# Notebook: fitting an antibody Fv to a site of arginines and greasy patches

The chemical problem here is mixed. The site on the target, a gamma-butyrobetaine hydroxylase-like domain-containing protein from Ferrovibrio sp., sets positively charged arginines among aromatic and aliphatic side chains. A binder has to answer the charge without wasting the nonpolar surface beside it. The structures and the binding outcomes below are all computed, and only experiments could confirm them.

Target sequence: MLLAMAAAAVQPDFSGADAPDEIILGDDGRRLELRFPDDAGLAVDADTLRAACRCAWCTKAKVEGAFPGGFSGLRITQIRPIGTYAVNLHFSDGHDRGVFPWSYLRQIAAPGG

Starting binder, heavy chain (HC) and light chain (LC): VH: EVQLVESGGGLVQPGGSLRLSCAASGFDVDDYFIHWVRQAPGKGLEWVGWILASFGDTDYADSVKGRFTISADTSKNTAYLQMNSLRAEDTAVYYCAREHQGLDYWGQGTLVTVSS VL: DIQMTQSPSSLSASVGDRVTITCRASQDIKNWLAWYQQKPGKAPKLLIYSASSLQSGVPSRFSGSGSGTDFTLTISSLQPEDFATYYCQQSYSFPLTFGQGTKVEIK

In silico complex, binder last:
């Protein structure tokens, strides 16, 4: 499954050429939909994105064995752009610290990782 | 409250080395791009580089590549700028800044003087 | 690299004047443009992000406009505390680049 493998090896690609053409919140915020210039549309569940968060709190929780085994029914409540190279995502569980570079989002969404 | 404090500036001879610190409070340094920006006396602002500590990645301006290294120690909530092979043109006030929407918080700056 | 060119390099103005500073990018940067104010001996302060969005705590006399390659910072009625140097900065792509600055002086 893409989720677990995507988190550890991704290096951000901060080229503006890799930014998506469209970012849409689908299914009432439960799905992030992306369209890149070089790809067909990609989609990722909010639950999958939440599990892939690499912020300080999530990293600590994973190291200490306290990270939840999964998430269910989450919604993305806000998307905050960081230049043209990343987004910060806010989730319905109140978690708002995650930074998601475009290359990381593409890796999370890719079949088979 | 969000705050950044630079330290470690001083006088150094050409070819020397110096490490600057950027201590953050009020936020986790891992959660933001942290930038270094410098300003030579009487001159404008020049971007030096950034770190995104949660991904362990950095980038640098061509003028400093190979000589400067940006790192972070998340346990101290601090970013660092290691400067090697210093030249006179590196003389500047060095700022660290957090990126949220734009560079919204800056430290007070620390002066580095490279002179014989 | 994206070059940012500000005009003018300096200007003199009186309290109450409308001041306009322009910034031109060497390529299309959409709306990824910020404006900063810097007073002597102090760090820069963010005024405007995303070309036209006013940063929290910044007085409403400051406004930004433009997209693509041509951008403008306007101070609608200059106040004594506005004498400073102003910089534009693009965040479209690395390396991040700043304009050379515009010094606003009291006449």
């Amino acid at each position: 499954m893409l989720l677990a493998m995507a988190a550890a090896a991704v290096q951000p690609d901060f080229s503006g050429a890799d930014a998506p053409d469209e970012i849409i919140l689908g299914d009432d915020g439960r799905r992030l939909e992306l369209r890149f210039p070089d790809d067909a549309g990609l989609a990722v569940d909010a639950d999958t994105l939440r599990a892939a968060c690499r912020c300080a709190w999530c990293t600590k929780a994973k190291v200490e064995g306290a990270f939840p085994g999964g998430f269910s029914g989450l919604r993305i409540t806000q998307i905050r752009p960081i230049g043209t190279y990343a987004v910060n995502l806010h989730f319905s569980d109140g978690h708002d610290r995650g930074v998601f570079p475009w290359s990381y989002l593409r890796q999370i969404a890719a079949p088979g990782g | 409250e969000v705050q950044l404090v630079e330290s470690g500036g001083g006088l150094v001879q050409p070819g020397g080395s110096l490490r600057l610190s950027c201590a953050a409070s009020g936020f986790d340094v891992d959660d933001y791009f942290i930038h270094w920006v410098r300003q030579a006396p009487g001159k404008g602002l020049e971007w030096v580089g950034w770190i995104l500590a949660s991904f362990g990645d950095t980038d640098y301006a061509d003028s400093v590549k190979g000589r400067f290294t940006i790192s972070a120690d998340t346990s101290k909530n601090t970013a660092y700028l290691q400067m090697n092979s210093l030249r006179a043109e590196d003389t500047a006030v060095y700022y660290c800044a957090r990126e949220h929407q734009g560079l919204d918080y800056w430290g007070q700056g620390t002066l580095v003087t490279v002179s014989s | 690299d994206i070059q940012m060119t500000q005009s003018p390099s300096s200007l003199s103005a009186s309290v109450g004047d409308r001041v306009t500073i322009t910034c031109r990018a060497s390529q299309d940067i959409k709306n990824w443009l910020a404006w900063y104010q810097q007073k002597p001996g102090k760090a820069p302060k963010l005024l405007i992000y995303s070309a036209s969005s006013l940063q929290s705590g910044v007085p409403s006399r400051f406004s930004g406009s433009g997209s693509g390659t041509d951008f403008t910072l306007t101070i609608s009625s200059l106040q004594p505390e506005d004498f400073a140097t102003y910089y534009c900065q693009q965040s479209y792509s690395f390396p991040l680049t700043f304009g050379q600055g515009t010094k606003v002086e009291i006449k």

Binder residues always carry HC or LC; residues without a chain label belong to the target. Numbering runs sequentially along each chain, not by an antibody scheme.

In the starting model, HC F55 lies against R54, P101 and Y104, and HC F33 covers I82, Y85 and A86. HC D31 forms a salt bridge with R97, HC H100 hydrogen-bonds to R80, and HC E99 does the same to Y85. The light chain adds LC W32, LC Y92 and LC F94 around P81, G83, T84 and Y85. This binder is the first current lead.

## The CDR-H2 tip and its light-chain partners

Step 1 pairs HC F55Y with HC E99Q. Applied to this binder, the pair is predicted to yield a much looser binder of the target, so the lead stays. HC F55 sits on R54, P101 and Y104, while HC E99 touches I82 and Y85 and hydrogen-bonds to Y85. The mutant complex cannot be modelled with confidence, so there are no new contacts to compare. Tyrosine keeps the ring but adds a polar hydroxyl, which may suit the nonpolar part of this surface less well. The pairing leaves the blame unassigned.

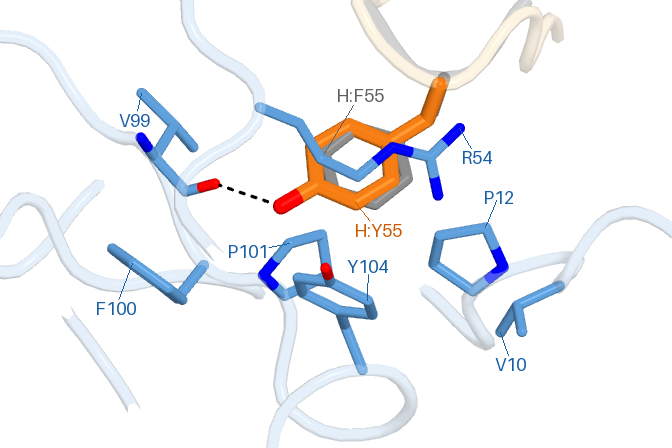
HC F55Y beside R54, P101 and Y104, with the old side chain in gray, the new one in orange and the target's residues in blue. Here and below, any dashes link polar atoms that lie close in one sampled model; the text follows the consensus of the predictions, so the two can differ.

Step 2 combines HC F55T with LC Y92F. Annotation for the pair: strongly affinity-reducing, as predicted. The lead is unchanged. Threonine replaces the large ring at HC 55; at LC 92, phenylalanine loses tyrosine's hydroxyl, though the contact at stake there is a hydrogen bond from the LC backbone to T84. Again no reliable placement emerges. The loss of aromatic surface at HC 55 is a plausible cause, but this step does not isolate it.

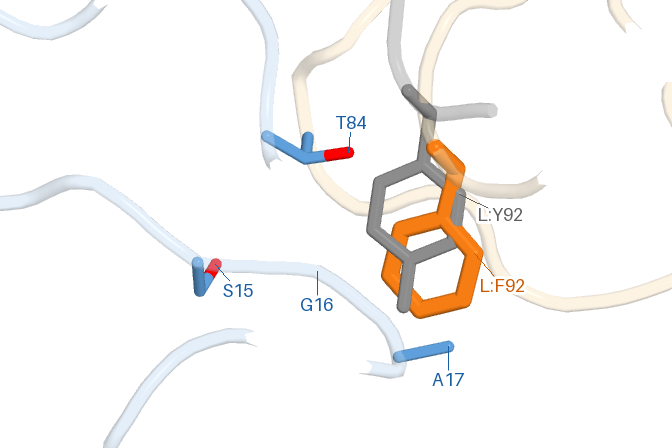
LC Y92F, drawn with S15, G16, A17 and T84 of the target.

Step 3 joins HC F55S to LC F94Y. After both mutations, the binder is expected to hold on to the target far more loosely than the current lead does, and the lead remains. Serine is small and polar where HC F55 covers P101 and Y104. LC F94, which rests on Y85, gains a hydroxyl. The model gives no dependable pose, so the contributions cannot be separated, though serine's small size probably leaves nonpolar surface uncovered.

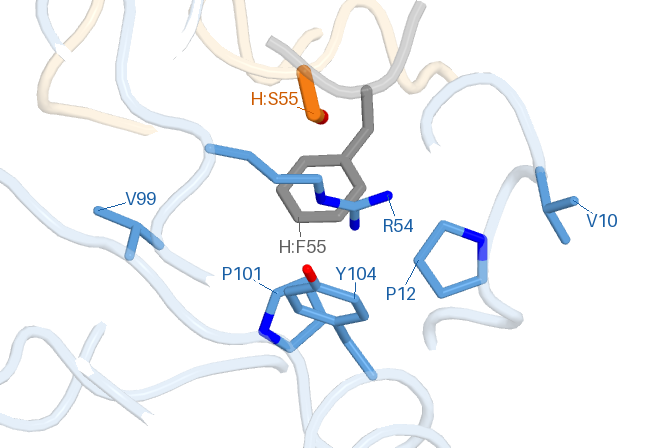
HC F55S, drawn with R54, V99, P101 and Y104 of the target.

Step 4 tests HC S54D alone. Applied to this binder, it is predicted to yield a much looser binder, and the lead stays. HC S54 lies against R54 and hydrogen-bonds to it through its own backbone. An acid beside an arginine looks attractive on paper, yet the mutant complex has no trustworthy pose. The contacts do not explain why.

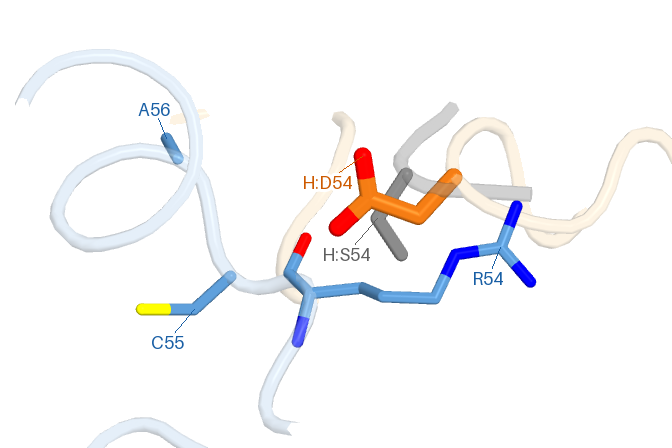
HC S54D, drawn with R54, C55 and A56 of the target.

## Around R80 and Y85: CDR-H3 and CDR-L3

Step 5 brings together HC D57E, HC H100F and LC F94T. Annotation for the three: affinity-neutral by prediction; the lead is kept. HC E57 now rests on F14, which HC D57 only grazes. HC F100 still covers R80 but gives up both hydrogen bonds to it, one from the side chain and one from the backbone. LC T94 loses Y85, and HC Q101 leaves R80. The new F14 contact may offset part of these losses.

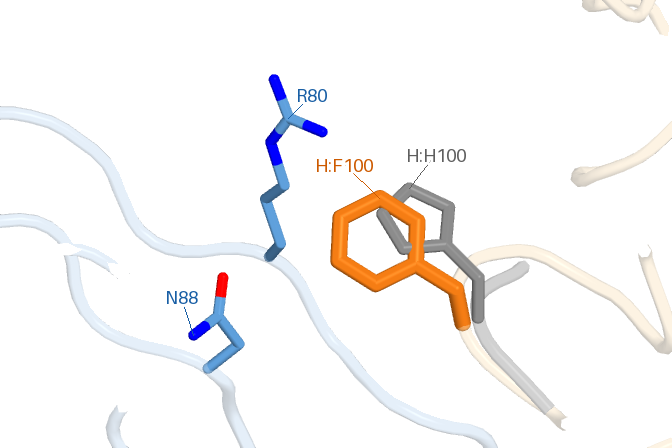
HC H100F, drawn with R80 and N88 of the target.

Step 6 is LC L96Y by itself. After this mutation, the binder is expected to hold on to the target more loosely than the current lead does, so it is not carried forward. LC L96 has only a glancing contact with Y85, and LC Y96 has only a glancing one with G83. The binder moves as a whole, however, and HC E99 loses both its packing and its hydrogen bond with Y85. The bulkier tyrosine may be forcing that shift.

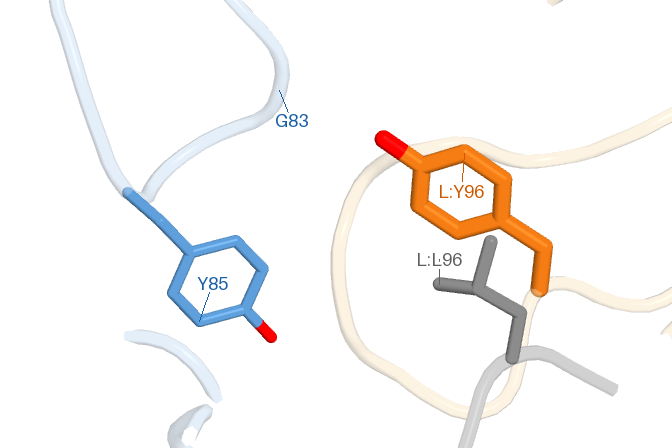
LC L96Y, drawn with G83 and Y85 of the target.

Step 7 sets HC F33M, HC H100R and LC S91W together. Applied to this binder, they are predicted to yield a much looser one, and the lead stands. HC F33 covers I82, Y85 and A86; HC H100 hydrogen-bonds to R80; LC S91 only skims G83, T84 and Y85. No convincing pose is found for the triple mutant. HC R100 would bring positive charge towards R80, a likely source of repulsion, but nothing here separates it from the other two changes.

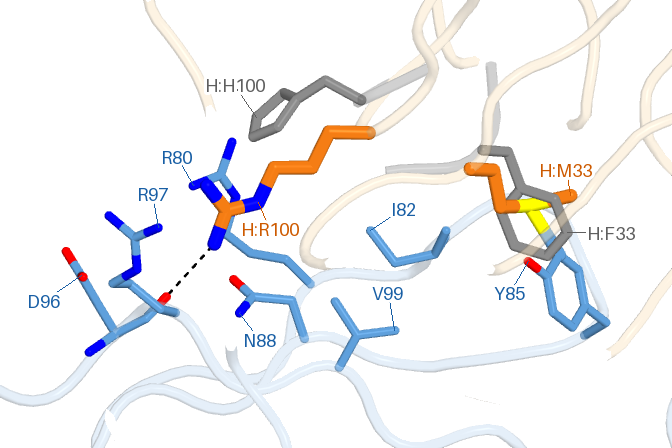
HC H100R and HC F33M, drawn with R80, I82, Y85 and R97 among the target residues.

## The CDR-H1 face: I82, R97 and their neighbours

Step 8 takes HC D31G with HC E99D. Annotation for the pair: affinity-neutral, again a prediction, and the lead is retained. HC D31 gives up its salt bridge with R97, its side-chain hydrogen bond to the backbone of A56 and its packing on C55; HC G31 merely brushes I82 and V99. Neighbouring HC D30 takes over both the salt bridge and the A56 bond, which probably explains the small net effect. HC D99 keeps its hydrogen bond and packing with Y85 but loses I82.

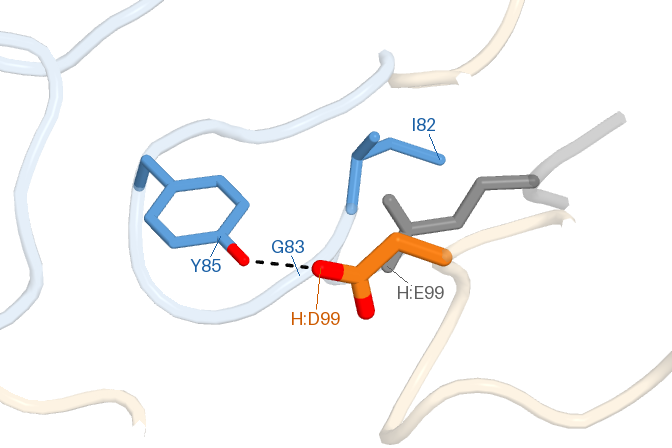
HC E99D, drawn with I82, G83 and Y85 of the target.

Step 9 tries HC F33L alone. After it, the binder is predicted to hold on more loosely than the current lead does, so the lead stays. HC L33 still touches Y85 but no longer I82 or A86. HC D31 also loses its bond to the A56 backbone. HC H100 gains a backbone-to-backbone hydrogen bond with G83, and LC Y92 reaches A17, without rescuing the prediction. Lost nonpolar contact with I82 is a reasonable explanation.

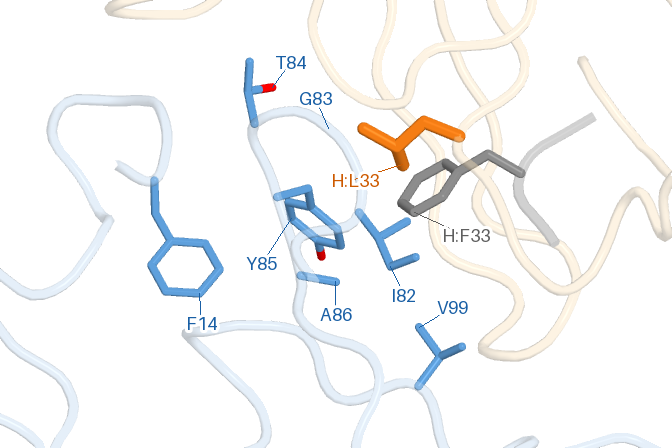
HC F33L, drawn with F14, I82, Y85 and A86 among the target residues.

Step 10 is HC Y32A. Applied to this binder, it is predicted to yield one equivalent to the current lead, which is kept. HC Y32 has no lasting contact with the target in this lead, and HC A32 just grazes V99. HC H100 loses its packing on R80 and its backbone hydrogen bond there. The mutation probably costs little because the tyrosine contributes little in this pose.

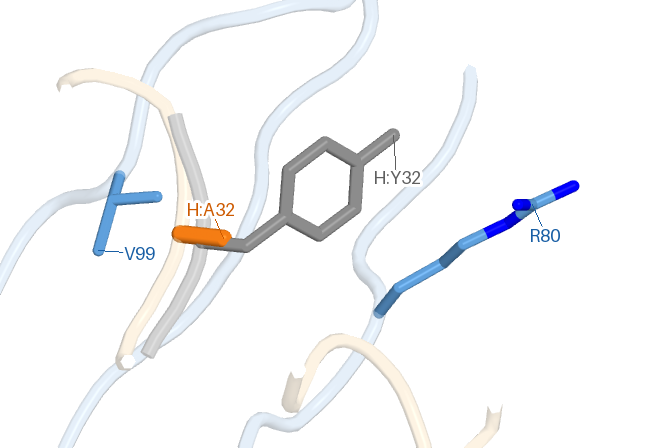
HC Y32A, drawn with R80 and V99 of the target.

Step 11 returns to HC 33 with F33T. Annotation: strongly affinity-reducing, by prediction; the lead does not change. The contacts of HC F33 with I82, Y85 and A86 have no modelled replacement, because the complex cannot be placed reliably. Threonine's polar hydroxyl is probably a poor match for nonpolar I82.

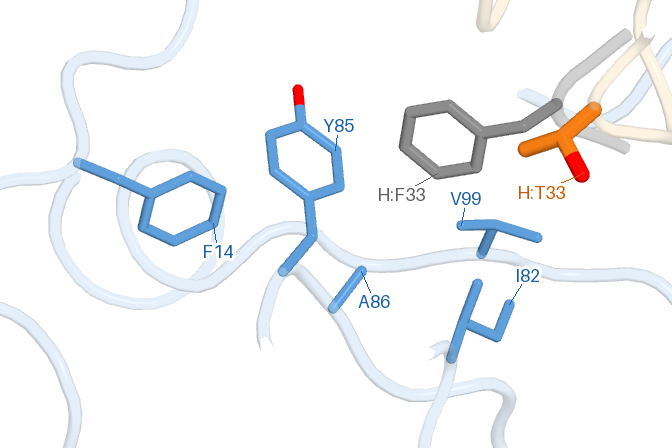
HC F33T, drawn with F14, I82, Y85 and V99 among the target residues.

## The light-chain edge and the F14 patch

Step 12 pairs LC S91T with LC Y92F. After both, the binder is expected to hold on to the target more tightly than the current lead does, and the double mutant becomes the new lead. LC T91 skims the same G83, T84 and Y85 as the serine did. LC F92 keeps its backbone hydrogen bond to T84 and adds packing on S15. That extra contact may help, though the pair is not split. LC Y92F also appears in step 2, so HC F55T becomes the likelier culprit there.

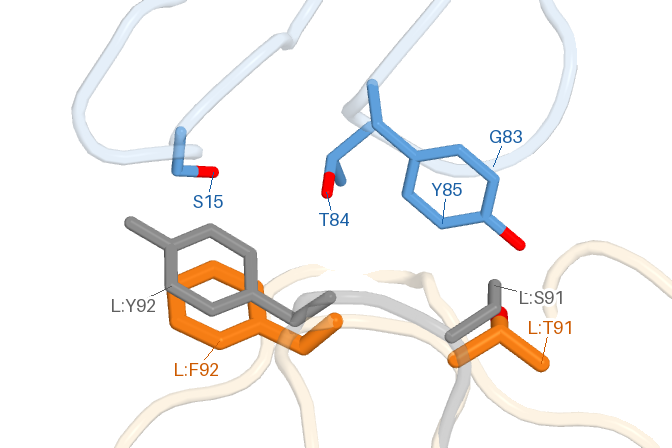
LC Y92F and LC S91T, drawn with S15, G83, T84 and Y85 of the target.

Step 13 adds HC D57V, LC W32M and LC F92M to that lead. Together they are predicted to yield a binder equivalent to it, so the lead stays. HC V57 gains F14. LC M32 gains G16 and keeps T84, but loses P81, G83 and the tryptophan's side-chain hydrogen bond to the D13 backbone. LC M92 trades S15 and T84 for G16 and A17. The pose shifts, and HC D31 loses C55 and the A56 backbone. Gains and losses appear to balance.

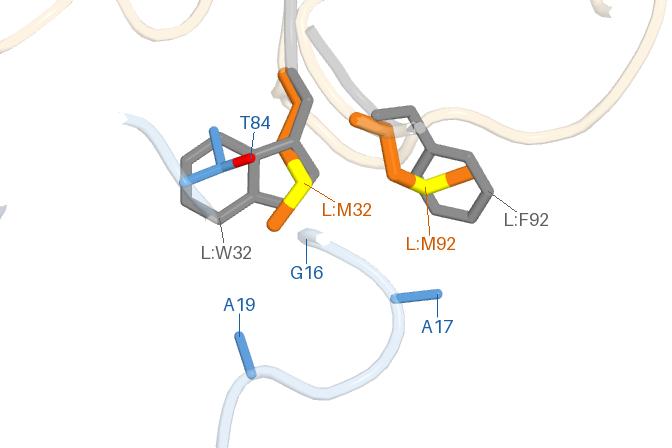
LC W32M and LC F92M, with the old binder laid onto the new pose, beside G16, A17, A19 and T84.

Step 14 keeps LC F92 and combines HC D31I, HC D57V and LC W32M. Annotation for the three: affinity-enhancing, as predicted, and they are carried forward as the new lead. HC I31 lies against R97 and V99, HC V57 against Q11 and F14, and LC M32 against G16 and T84. As the pose shifts, HC D30 picks up the R97 salt bridge and the A56 backbone bond, while HC Y32 hydrogen-bonds to R80. An acid at HC 30 probably frees HC 31 to be nonpolar. No single mutation earns the credit.

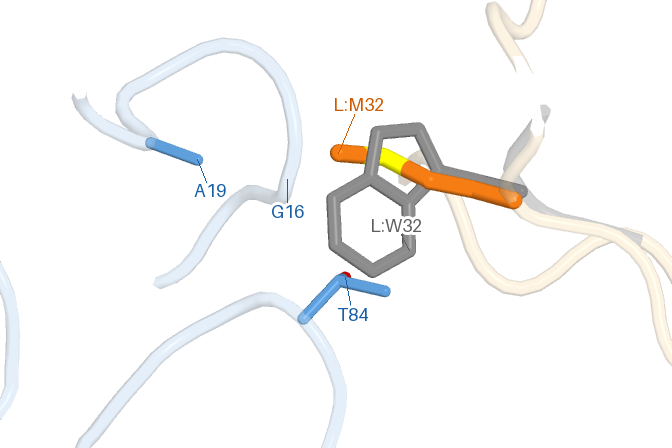
LC W32M, with the old binder laid onto the new pose, beside G16, A19 and T84.

## Back to R80 and I82

Step 15 makes HC Y32E and HC H100Y. After them, the binder is predicted to hold on more loosely than the current lead does, and the lead remains. HC E32 forms a salt bridge with R80 but gives up I82 and the tyrosine's hydrogen bond. HC Y100 still covers R80 and keeps its backbone bond to G83, yet loses the histidine's hydrogen bonds to R80 and the P81 backbone. HC R98 also ends up near R80, where like charges should repel. The new salt bridge apparently does not pay for all this.

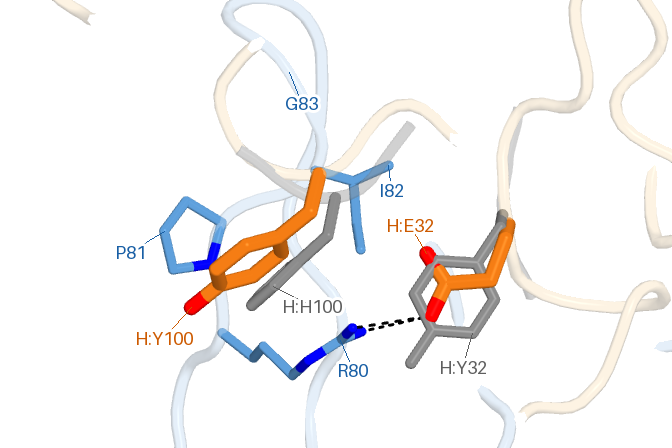
HC H100Y and HC Y32E, drawn with R80, P81, I82 and G83 of the target.

Step 16 is HC F33P alone. Applied to this binder, it is predicted to yield a tighter one, and it becomes the new lead. The phenylalanine touches F14, I82 and Y85; the proline keeps only I82. HC W50 now reaches Y85, and HC D30 packs against A56. These neighbours may make up for the lost ring, but the contacts do not settle why proline fares better than leucine or threonine, which were tried on an earlier lead.

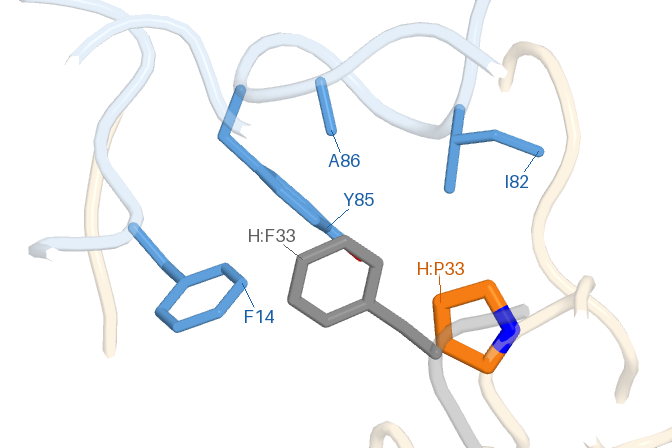
HC F33P, drawn with F14, I82, Y85 and A86 of the target.

The overall best is therefore the binder from step 16, carrying HC D31I, F33P and D57V with LC W32M, S91T and Y92F. It is predicted to bind far more tightly than the starting design.

Best binder, HC and LC: VH: EVQLVESGGGLVQPGGSLRLSCAASGFDVDIYPIHWVRQAPGKGLEWVGWILASFGVTDYADSVKGRFTISADTSKNTAYLQMNSLRAEDTAVYYCAREHQGLDYWGQGTLVTVSS VL: DIQMTQSPSSLSASVGDRVTITCRASQDIKNMLAWYQQKPGKAPKLLIYSASSLQSGVPSRFSGSGSGTDFTLTISSLQPEDFATYYCQQTFSFPLTFGQGTKVEIK

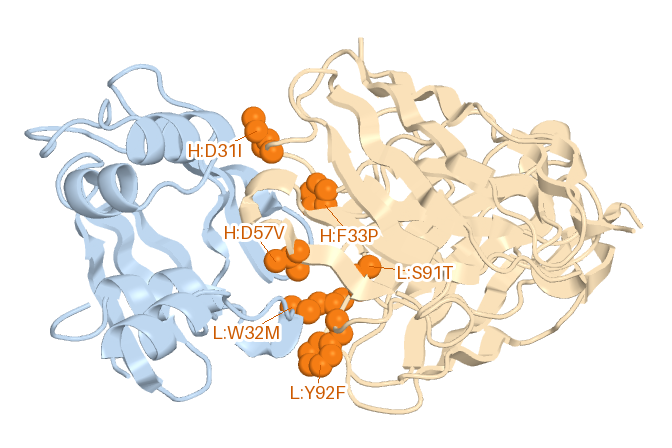
The whole final complex, with the target in pale blue, the binder in pale orange and the side chains that differ from the start as orange spheres.

## What this target wants from a binder

The predictions favor a large aromatic at HC 55, which in the best model spans P12, F14, R54, V99, P101 and Y104. Tyrosine, threonine and serine there all coincide with large predicted losses, though always beside a second mutation. Next door, HC S54 is best left alone: aspartate fails by itself, despite facing R54.

Charge pays where it meets the right arginine. HC D30, never mutated, pairs with R97, and HC D28 joins it in the best model. With HC D30 in that role, HC 31 can be glycine or isoleucine. At HC 99, an acid that hydrogen-bonds to Y85 looks useful; aspartate is tolerated in a pair, while glutamine appears only in a failed one.

HC 33 favors a nonpolar side chain that stays on I82, with proline the best seen. HC 57 can use valine to cover F14. Histidine at HC 100 offers hydrogen bonds near R80 and P81; phenylalanine is tolerated in one combination, whereas arginine and tyrosine appear only in weaker ones. HC Y32 matters more once it reaches R80 and I82.

On the light chain, methionine at LC 32 and phenylalanine at LC 92 suit the small residues around G16 and A17, though their separate effects are unproven. Avoid tyrosine at LC 96, which is predicted to disturb the pose, and be wary of adding positive charge near R80.